# Designing a minibinder for Helmi_18680

The target is the UPF0735 ACT domain-containing protein Helmi_18680 from Heliobacterium modesticaldum.

Target sequence: MNDGGKRFYLVDGDILPEAILKTALVNEMLAKGEVTKVSEAVEKVGLSRSAYYKYKDGVLPFREPGRSNIVSVSLLLEHHPGILSRVLNTVAAMEGNILTINQSVPEKGLAPVAFVLDRSRMSVDLPRLLAELRQLTGVRSAQLVGSEEE

Starting binder, 90 residues: MSVLELYKKFLENPTEENFNELGYPLGITKTPPDDEEIEKIAEYAAKKIKAKAAVHVEKGGQPFVAFFMPDGQIKYYSKEGLKKLYDKLQ

A model of the two together, with the target as the first chain:
């Protein structure tokens, strides 16, 4: 994606300067309605107004939707009873936690299946999980739902 | 009899026998509810999402609640997934 101007980084909060951390706190307090004035918020955390306005638009919460631990995976499976069980076992072996499975009543040929996964404790990243699923006999495709598909 | 015909037969008359016939090709078996809380949440959720039936099952060695939808979709929720659904529906 070409942005032409600003560059953002994901950074461990433990190494951030105090002023940046306090800026994030002020943004959160205002968003939650815990305070209504910037002057009140910056006083509570011990941050100057000038520092707040300098940083306020450059500090964003980590919890962007595309970084959620809850992801959806879409599969196209051959119609055999053991294939979905093998998928479930593979995800479990990687410590993925399946929250939901959605499938159509199986008919001839192929059956689409979607599951919702909590990946917070997974031992591998999502690309590795998808690669493993694609290698299972009877799995014709596996992809994230809502991913950029270019 | 096709799986779709077994599905329709189960929805029309949800006996244990009709469930078992449908369950074999789906790879599921009926189980007791995990606890009373999960049983109540499943009942509430089934009404809210307009499921024709809700059955506590085991699939791939893991417990789920299976919601059988009128359009032929089957939705399986783990205990954690069901609690999240419940919170969303309130």
């Amino acid at each position: 994606m070409n942005d032409g101007g600003k560059r953002f980084y994901l950074v461990d909060g433990d190494i951030l300067p105090e002023a940046i951390l306090k800026t994030a706190l002020v943004n959160e307090m205002l968003a939650k309605g815990e305070v209504t004035k910037v002057s009140e918020a910056v006083e509570k955390v011990g941050l100057s107004r000038s520092a707040y306005y300098k940083y306020k638009d450059g500090v964003l919460p980590f919890r962007e939707p595309g970084r959620s631990n809850i992801v959806s995976v879409s599969l196209l499976l051959e119609h055999h009873p053991g294939i979905l069980s093998r998928v479930l076992n593979t995800v479990a072996a990687m410590e993925g936690n399946i929250l939901t499975i959605n499938q159509s009543v199986p008919e001839k040929g192929l059956a689409p299946v979607a599951f919702v996964l909590d990946r917070s404790r997974m031992s591998v990243d999502l690309p590795r999980l998808l690669a493993e699923l694609r290698q299972l006999t009877g799995v014709r495709s596996a992809q994230l739902v809502g991913s950029e598909e270019e | 009899m096709s799986v779709l015909e077994l599905y329709k037969k189960f929805l029309e008359n949800p006996t244990e026998e009709n469930f078992n016939e449908l369950g074999y090709p789906l790879g599921i078996t009926k189980t007791p509810p995990d606890d009373e809380e999960i049983e109540k949440i499943a009942e509430y959720a089934a009404k809210k999402i307009k499921a024709k039936a809700a059955v506590h099952v085991e699939k791939g060695g893991q417990p789920f609640v299976a919601f059988f939808m009128p359009d032929g979709q089957i939705k399986y929720y783990s205990k954690e997934g069901l609690k999240k659904l419940y919170d969303k529906l309130q």

The binder's third strand pairs with the target strand around Ile101 and Gln103, beside a target helix bearing Leu84 and Leu88. All structures and binding outcomes here are computed predictions, not measurements.

Each candidate modifies the baseline, the best design so far. Residues belong to the binder unless marked as the target's.

## The binder's sheet and flanking loops

Gly60 and Lys75 graze the target, Gly72 pairs with target Val105, and Glu80 contacts target Asn97 and Leu99. Is a gain, a loss or no change predicted from p.Gly60Gln/p.Gly72Phe/p.Lys75Leu/p.Glu80Thr?

No change, so the baseline stays. Gln60 hydrogen-bonds to target Ser85 and Asn89, and Phe72 rests against target Val105. Losing the bond to target Asn97 may help offset these additions.

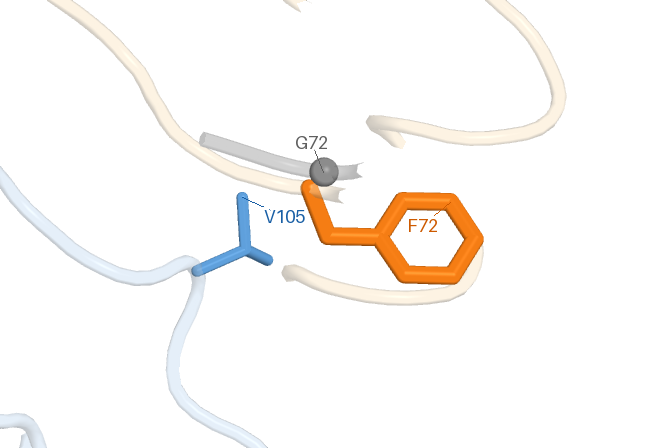
The p.Gly72Phe substitution beside target Val105, with the old residue gray, the new orange and the target blue. These views use one predicted model apiece and draw its polar contacts as dashes; the description keeps to bonds found in a majority of the models.

Gly27 has no lasting contact, Phe64 leans on target Ile101, and Gly72 pairs with target Val105. How would you describe the predicted impact of p.Gly27Asp/p.Phe64Trp/p.Gly72Tyr?

Negligible, most likely, and it is set aside. Asp27 hydrogen-bonds to target Gly82, Leu84 and Ser85, and Trp64 reaches target Ile98. However, the binder's first helix releases target Val105, perhaps cancelling the benefit.

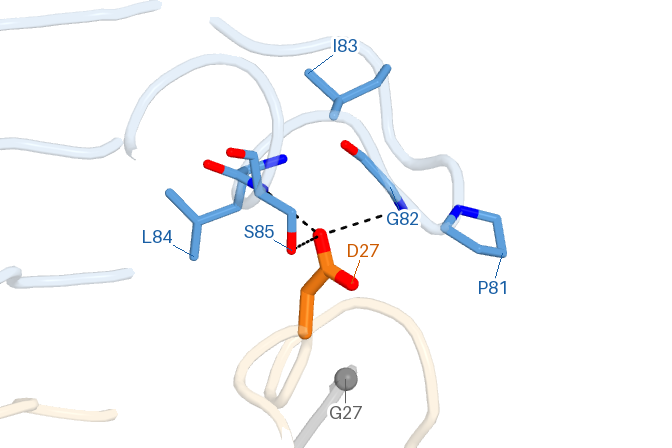
The p.Gly27Asp substitution beside target Pro81 through Ser85.

Phe64 contacts target Ile101, Gly72 target Val105, Gln73 target Ser104, and Lys84 target Leu99. Does p.Phe64Trp/p.Gly72Tyr/p.Gln73Thr/p.Lys84Arg render the binder less effective?

No, it is predicted to be more effective and becomes the baseline. Trp64 spans target Leu88, Ile98 and Ile101, Tyr72 covers target Val105, and Thr73 loses the bond to target Ser104. The broad indole plausibly fills the hydrophobic patch better, although it brings no net gain in the preceding combination.

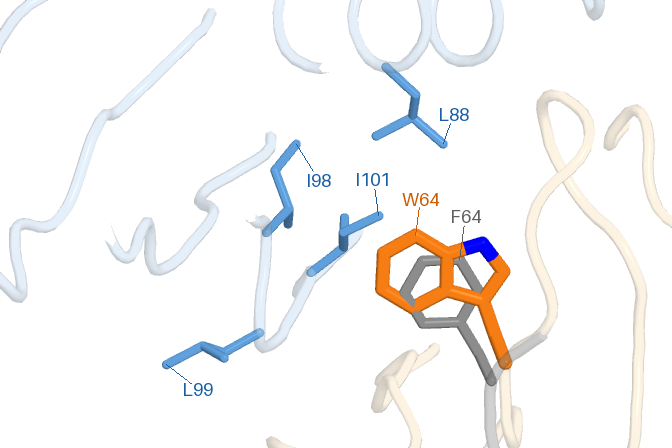
The p.Phe64Trp substitution among target Leu88, Ile98, Leu99 and Ile101.

## Around target Leu88 and Leu99

Gly60 skims the target helix, Trp64 fills the hydrophobic patch, and Glu80 and Arg84 touch target Leu99. If built, would p.Gly60Asn/p.Trp64Val/p.Glu80Thr/p.Arg84Ile beat the baseline?

Probably not; it is predicted to fall far short. No reliable binding arrangement emerges, so contacts cannot explain the loss. Valine may be too small to replace the indole.

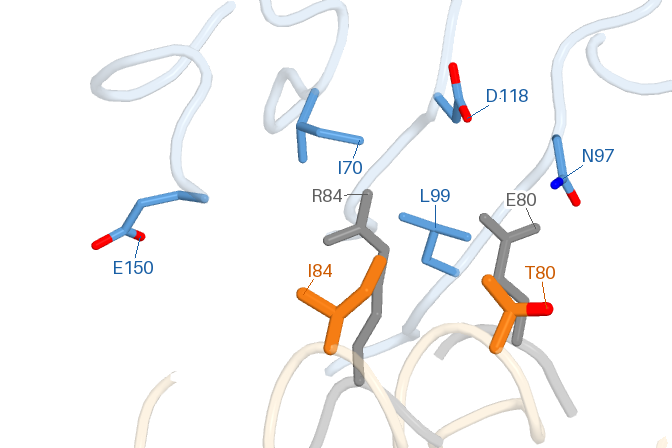
The p.Glu80Thr/p.Arg84Ile substitutions near target Asn97, Leu99 and Asp118.

Trp64 occupies the patch, Tyr72 meets target Val105, Thr73 grazes the target strand, and Ser78 hydrogen-bonds to target Leu99. Is p.Trp64Phe/p.Tyr72Ile/p.Thr73His/p.Ser78Phe neutral for binding?

No, it is predicted to be strongly detrimental, and the binder's placement becomes uncertain. Shrinking residue 64 and removing the hydroxyl at 78 are both plausible causes.

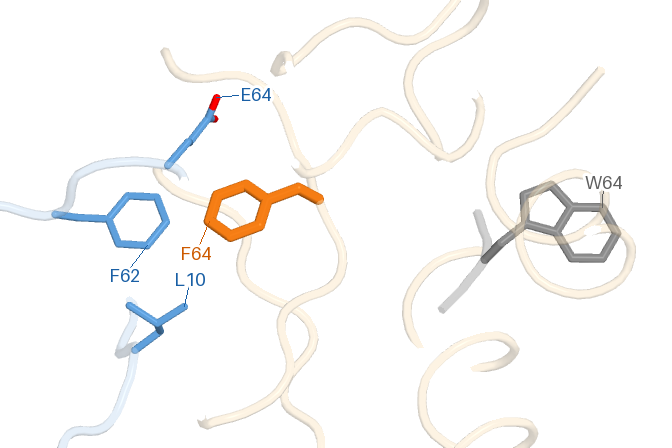
The p.Trp64Phe substitution, with the old binder overlaid on the new pose, near target Leu10, Phe62 and Glu64.

## The paired strand and the binder's second helix

Leu26 and Gly60 only brush the target, while Tyr77 lies against target Thr100. Should you expect a gain, a loss or no change from p.Leu26Gln/p.Gly60Thr/p.Tyr77Thr?

No change is predicted, and the baseline stands. Thr60 reaches target Leu88, and Thr77 still meets target Thr100, suggesting that this contact needs no ring.

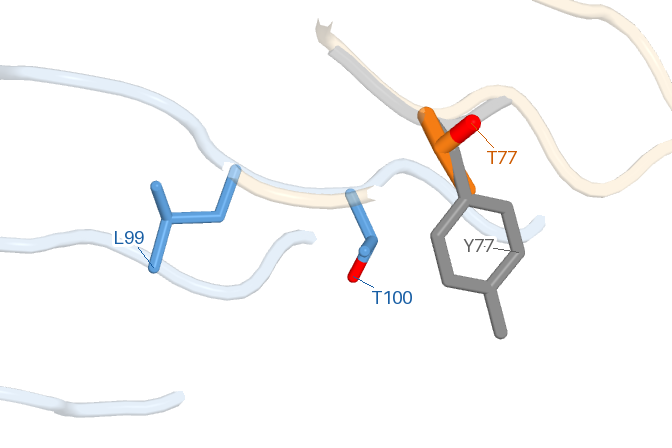
The p.Tyr77Thr substitution beside target Leu99 and Thr100.

Thr15 has no stable contact, Tyr72 covers target Val105, and Arg84 touches target Leu99. What impact would you predict for p.Thr15Asp/p.Tyr72Gly/p.Arg84Lys?

Most likely a negligible one, and it is not kept. Gly72 retains the backbone bond, and Lys84 still reaches target Leu99. These tolerated reversions suggest that the earlier gain owes more to Trp64, Thr73 or both.

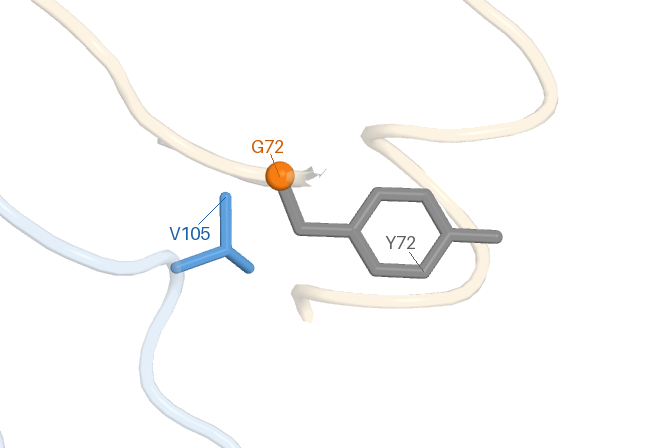
The p.Tyr72Gly substitution beside target Val105.

Pro25 lacks a steady partner, Leu26 grazes target Gln103, and Trp64 bridges the target's helix and strand. Does p.Pro25Tyr/p.Leu26Val/p.Trp64Ser make the binder less effective?

Yes, far less in the prediction, which yields no dependable placement. Small, polar serine probably leaves the patch uncovered, though the other substitutions may contribute.

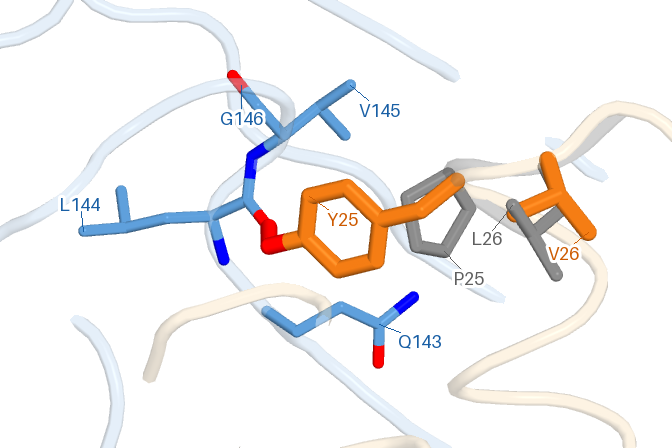
The p.Pro25Tyr/p.Leu26Val substitutions, with the old binder overlaid on the new pose, near target Gln143 through Gly146.

## Between the target's helix and strand

Pro25 makes no lasting contact, Lys59 lies against target Leu84 and Leu88, and Tyr76 engages target Ile101 and Gln103. Would p.Pro25Ala/p.Lys59Leu/p.Tyr76Arg, once built, outperform the baseline?

Most likely, yes: a slight predicted gain makes it the new baseline. The Ala25 backbone bonds to target His79, while Arg76 keeps the hydrogen bonds but loses the ring's packing. Leu59 meets the same target leucines, which may suit it better than charged lysine.

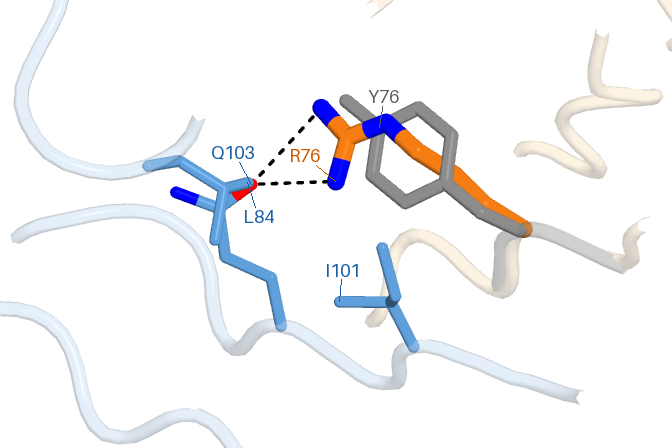
The p.Tyr76Arg substitution near target Leu84, Ile101 and Gln103.

Tyr24, Gly27 and Asp35 have no persistent target contacts. Is p.Tyr24Lys/p.Gly27Asp/p.Asp35Ser a neutral change?

Yes, it is predicted to be neutral and is left behind. Of the new residues, only Asp27 reaches the target, at Pro81, and it forms no hydrogen bond there.

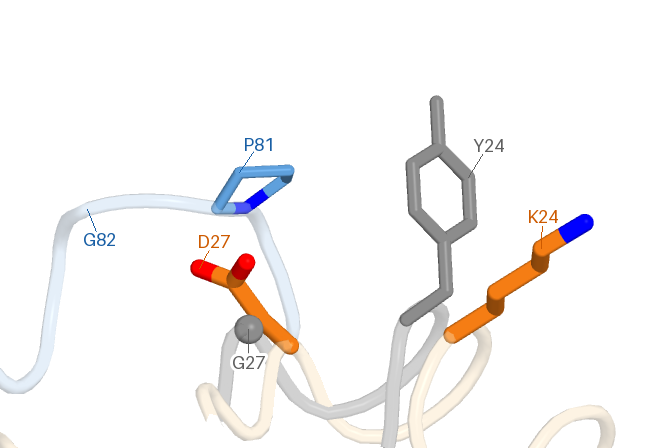
The p.Tyr24Lys/p.Gly27Asp substitutions with target Pro81 and Gly82.

Gly60 and Thr73 skim the target, Trp64 covers the patch, and Arg84 touches target Leu99. Does p.Gly60Lys/p.Trp64Tyr/p.Thr73Asn/p.Arg84His bring a gain, a loss or no change?

A large predicted loss. Tyr64 retains target Ile101 but misses target Leu88 and Ile98, while His84 leaves target Leu99. New contacts, including an Asn73 bond to target Ser104, apparently cannot replace that hydrophobic packing.

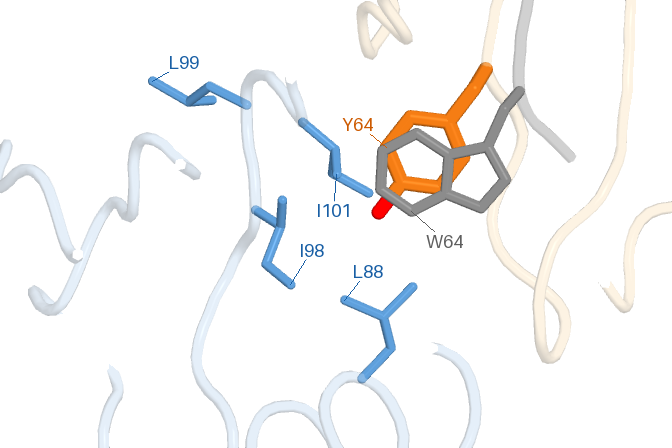
The p.Trp64Tyr substitution among target Leu88, Ile98, Leu99 and Ile101.

Gly27 has no steady partner, Arg76 bonds to target Ile101 and Gln103, and Ser78 to target Leu99. How would you describe the impact of p.Gly27Asp/p.Arg76Tyr/p.Ser78Asn?

Slightly positive, by prediction, and it becomes the baseline. Asp27 hydrogen-bonds to target Ser85, and Tyr76 restores the ring's packing. Asn78 keeps the backbone pairing while its amide reaches target Asn97 and the backbone of target Ile98. Any of these could contribute.

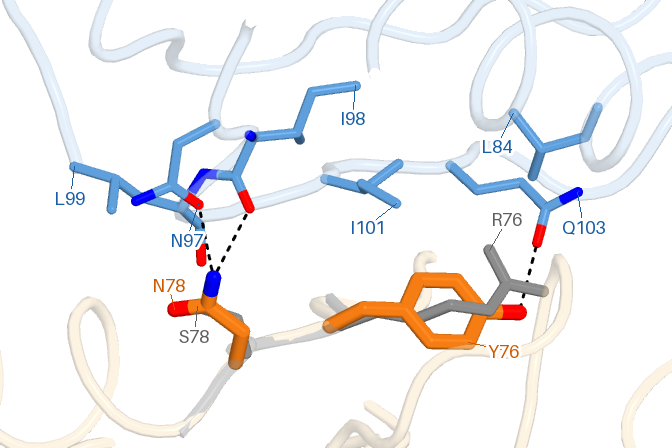
The p.Arg76Tyr/p.Ser78Asn substitutions along target Asn97, Ile98, Leu99, Ile101 and Gln103.

## The paired strand and the binder's first helix

Thr73 brushes target Ser104, Tyr76 bonds to target Ile101 and Gln103, and Asn78 to target Asn97 through Leu99. Does p.Thr73Val/p.Tyr76Phe/p.Asn78Met leave the binder less effective?

Yes, predicted binding is much worse, with no trustworthy arrangement to inspect. Each substitution removes a polar group, so lost side-chain hydrogen bonds at 76 and 78 are a reasonable suspicion.

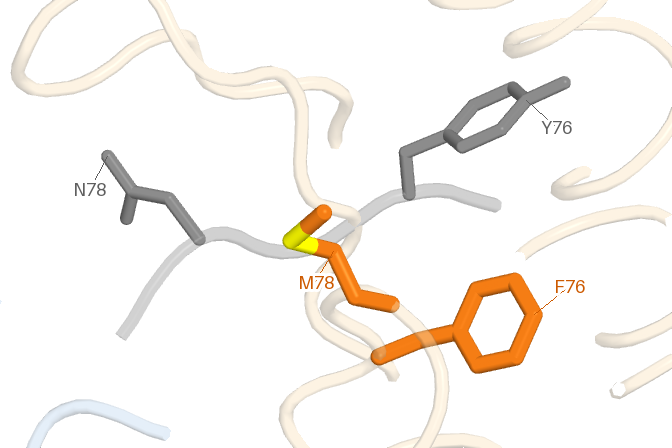
The p.Tyr76Phe/p.Asn78Met substitutions, with the old binder overlaid on the new pose.

Leu4 and Tyr7 press against target Val105, Trp64 fills the patch, and Phe67 has no stable target contact. Would a binder carrying p.Leu4Phe/p.Tyr7Phe/p.Trp64Phe/p.Phe67Gln beat the baseline?

Probably not; it is expected to fall far short. Phe4 and Phe7 lose target Val105, and Phe64 misses target Ile98. Thinner packing at both places may explain the decline.

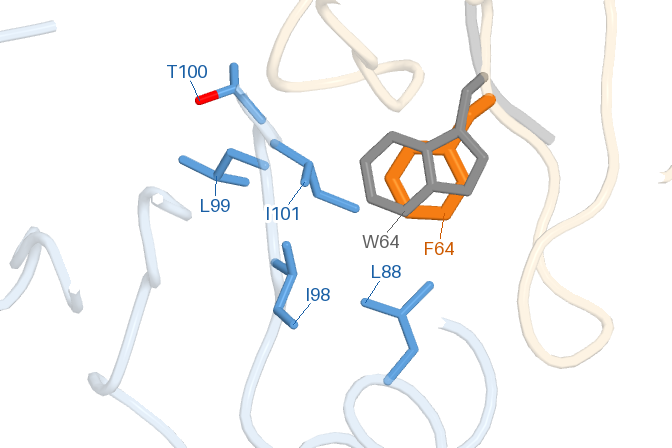
The p.Trp64Phe substitution near target Leu88 and Ile98 through Ile101.

## The whole interface

The best design carries p.Pro25Ala/p.Gly27Asp/p.Lys59Leu/p.Phe64Trp/p.Gly72Tyr/p.Gln73Thr/p.Ser78Asn/p.Lys84Arg and is predicted to bind far better than the starting binder.

Final sequence: MSVLELYKKFLENPTEENFNELGYALDITKTPPDDEEIEKIAEYAAKKIKAKAAVHVELGGQPWVAFFMPDYTIKYYNKEGLKRLYDKLQ

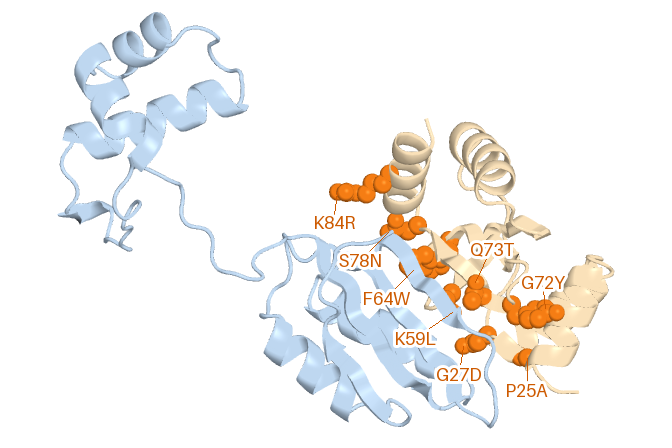
The final complex, with the target pale blue, the binder pale orange and side chains that differ from the start as orange spheres.

The predictions favor a binder whose backbone at 72, 74, 76 and 78 pairs with target Val105, Gln103, Ile101 and Leu99, respectively. Beside that pairing, they favor tryptophan at 64, spanning target Leu88, Ile98 and Ile101. Leu59 adds hydrophobic contact with the target helix, while Val3, Leu4 and Tyr7 gather around target Val105.

They also favor hydrogen-bonding side chains at 76 and 78, with tyrosine and asparagine in the best combination. Asp27 can bond to target Ser85, though its own benefit is unproven, and positions 72 and 77 appear to tolerate smaller residues.

The changes to avoid are replacing Trp64 and making residue 78 hydrophobic. Every candidate doing either is predicted to bind far worse, although each carries other substitutions too.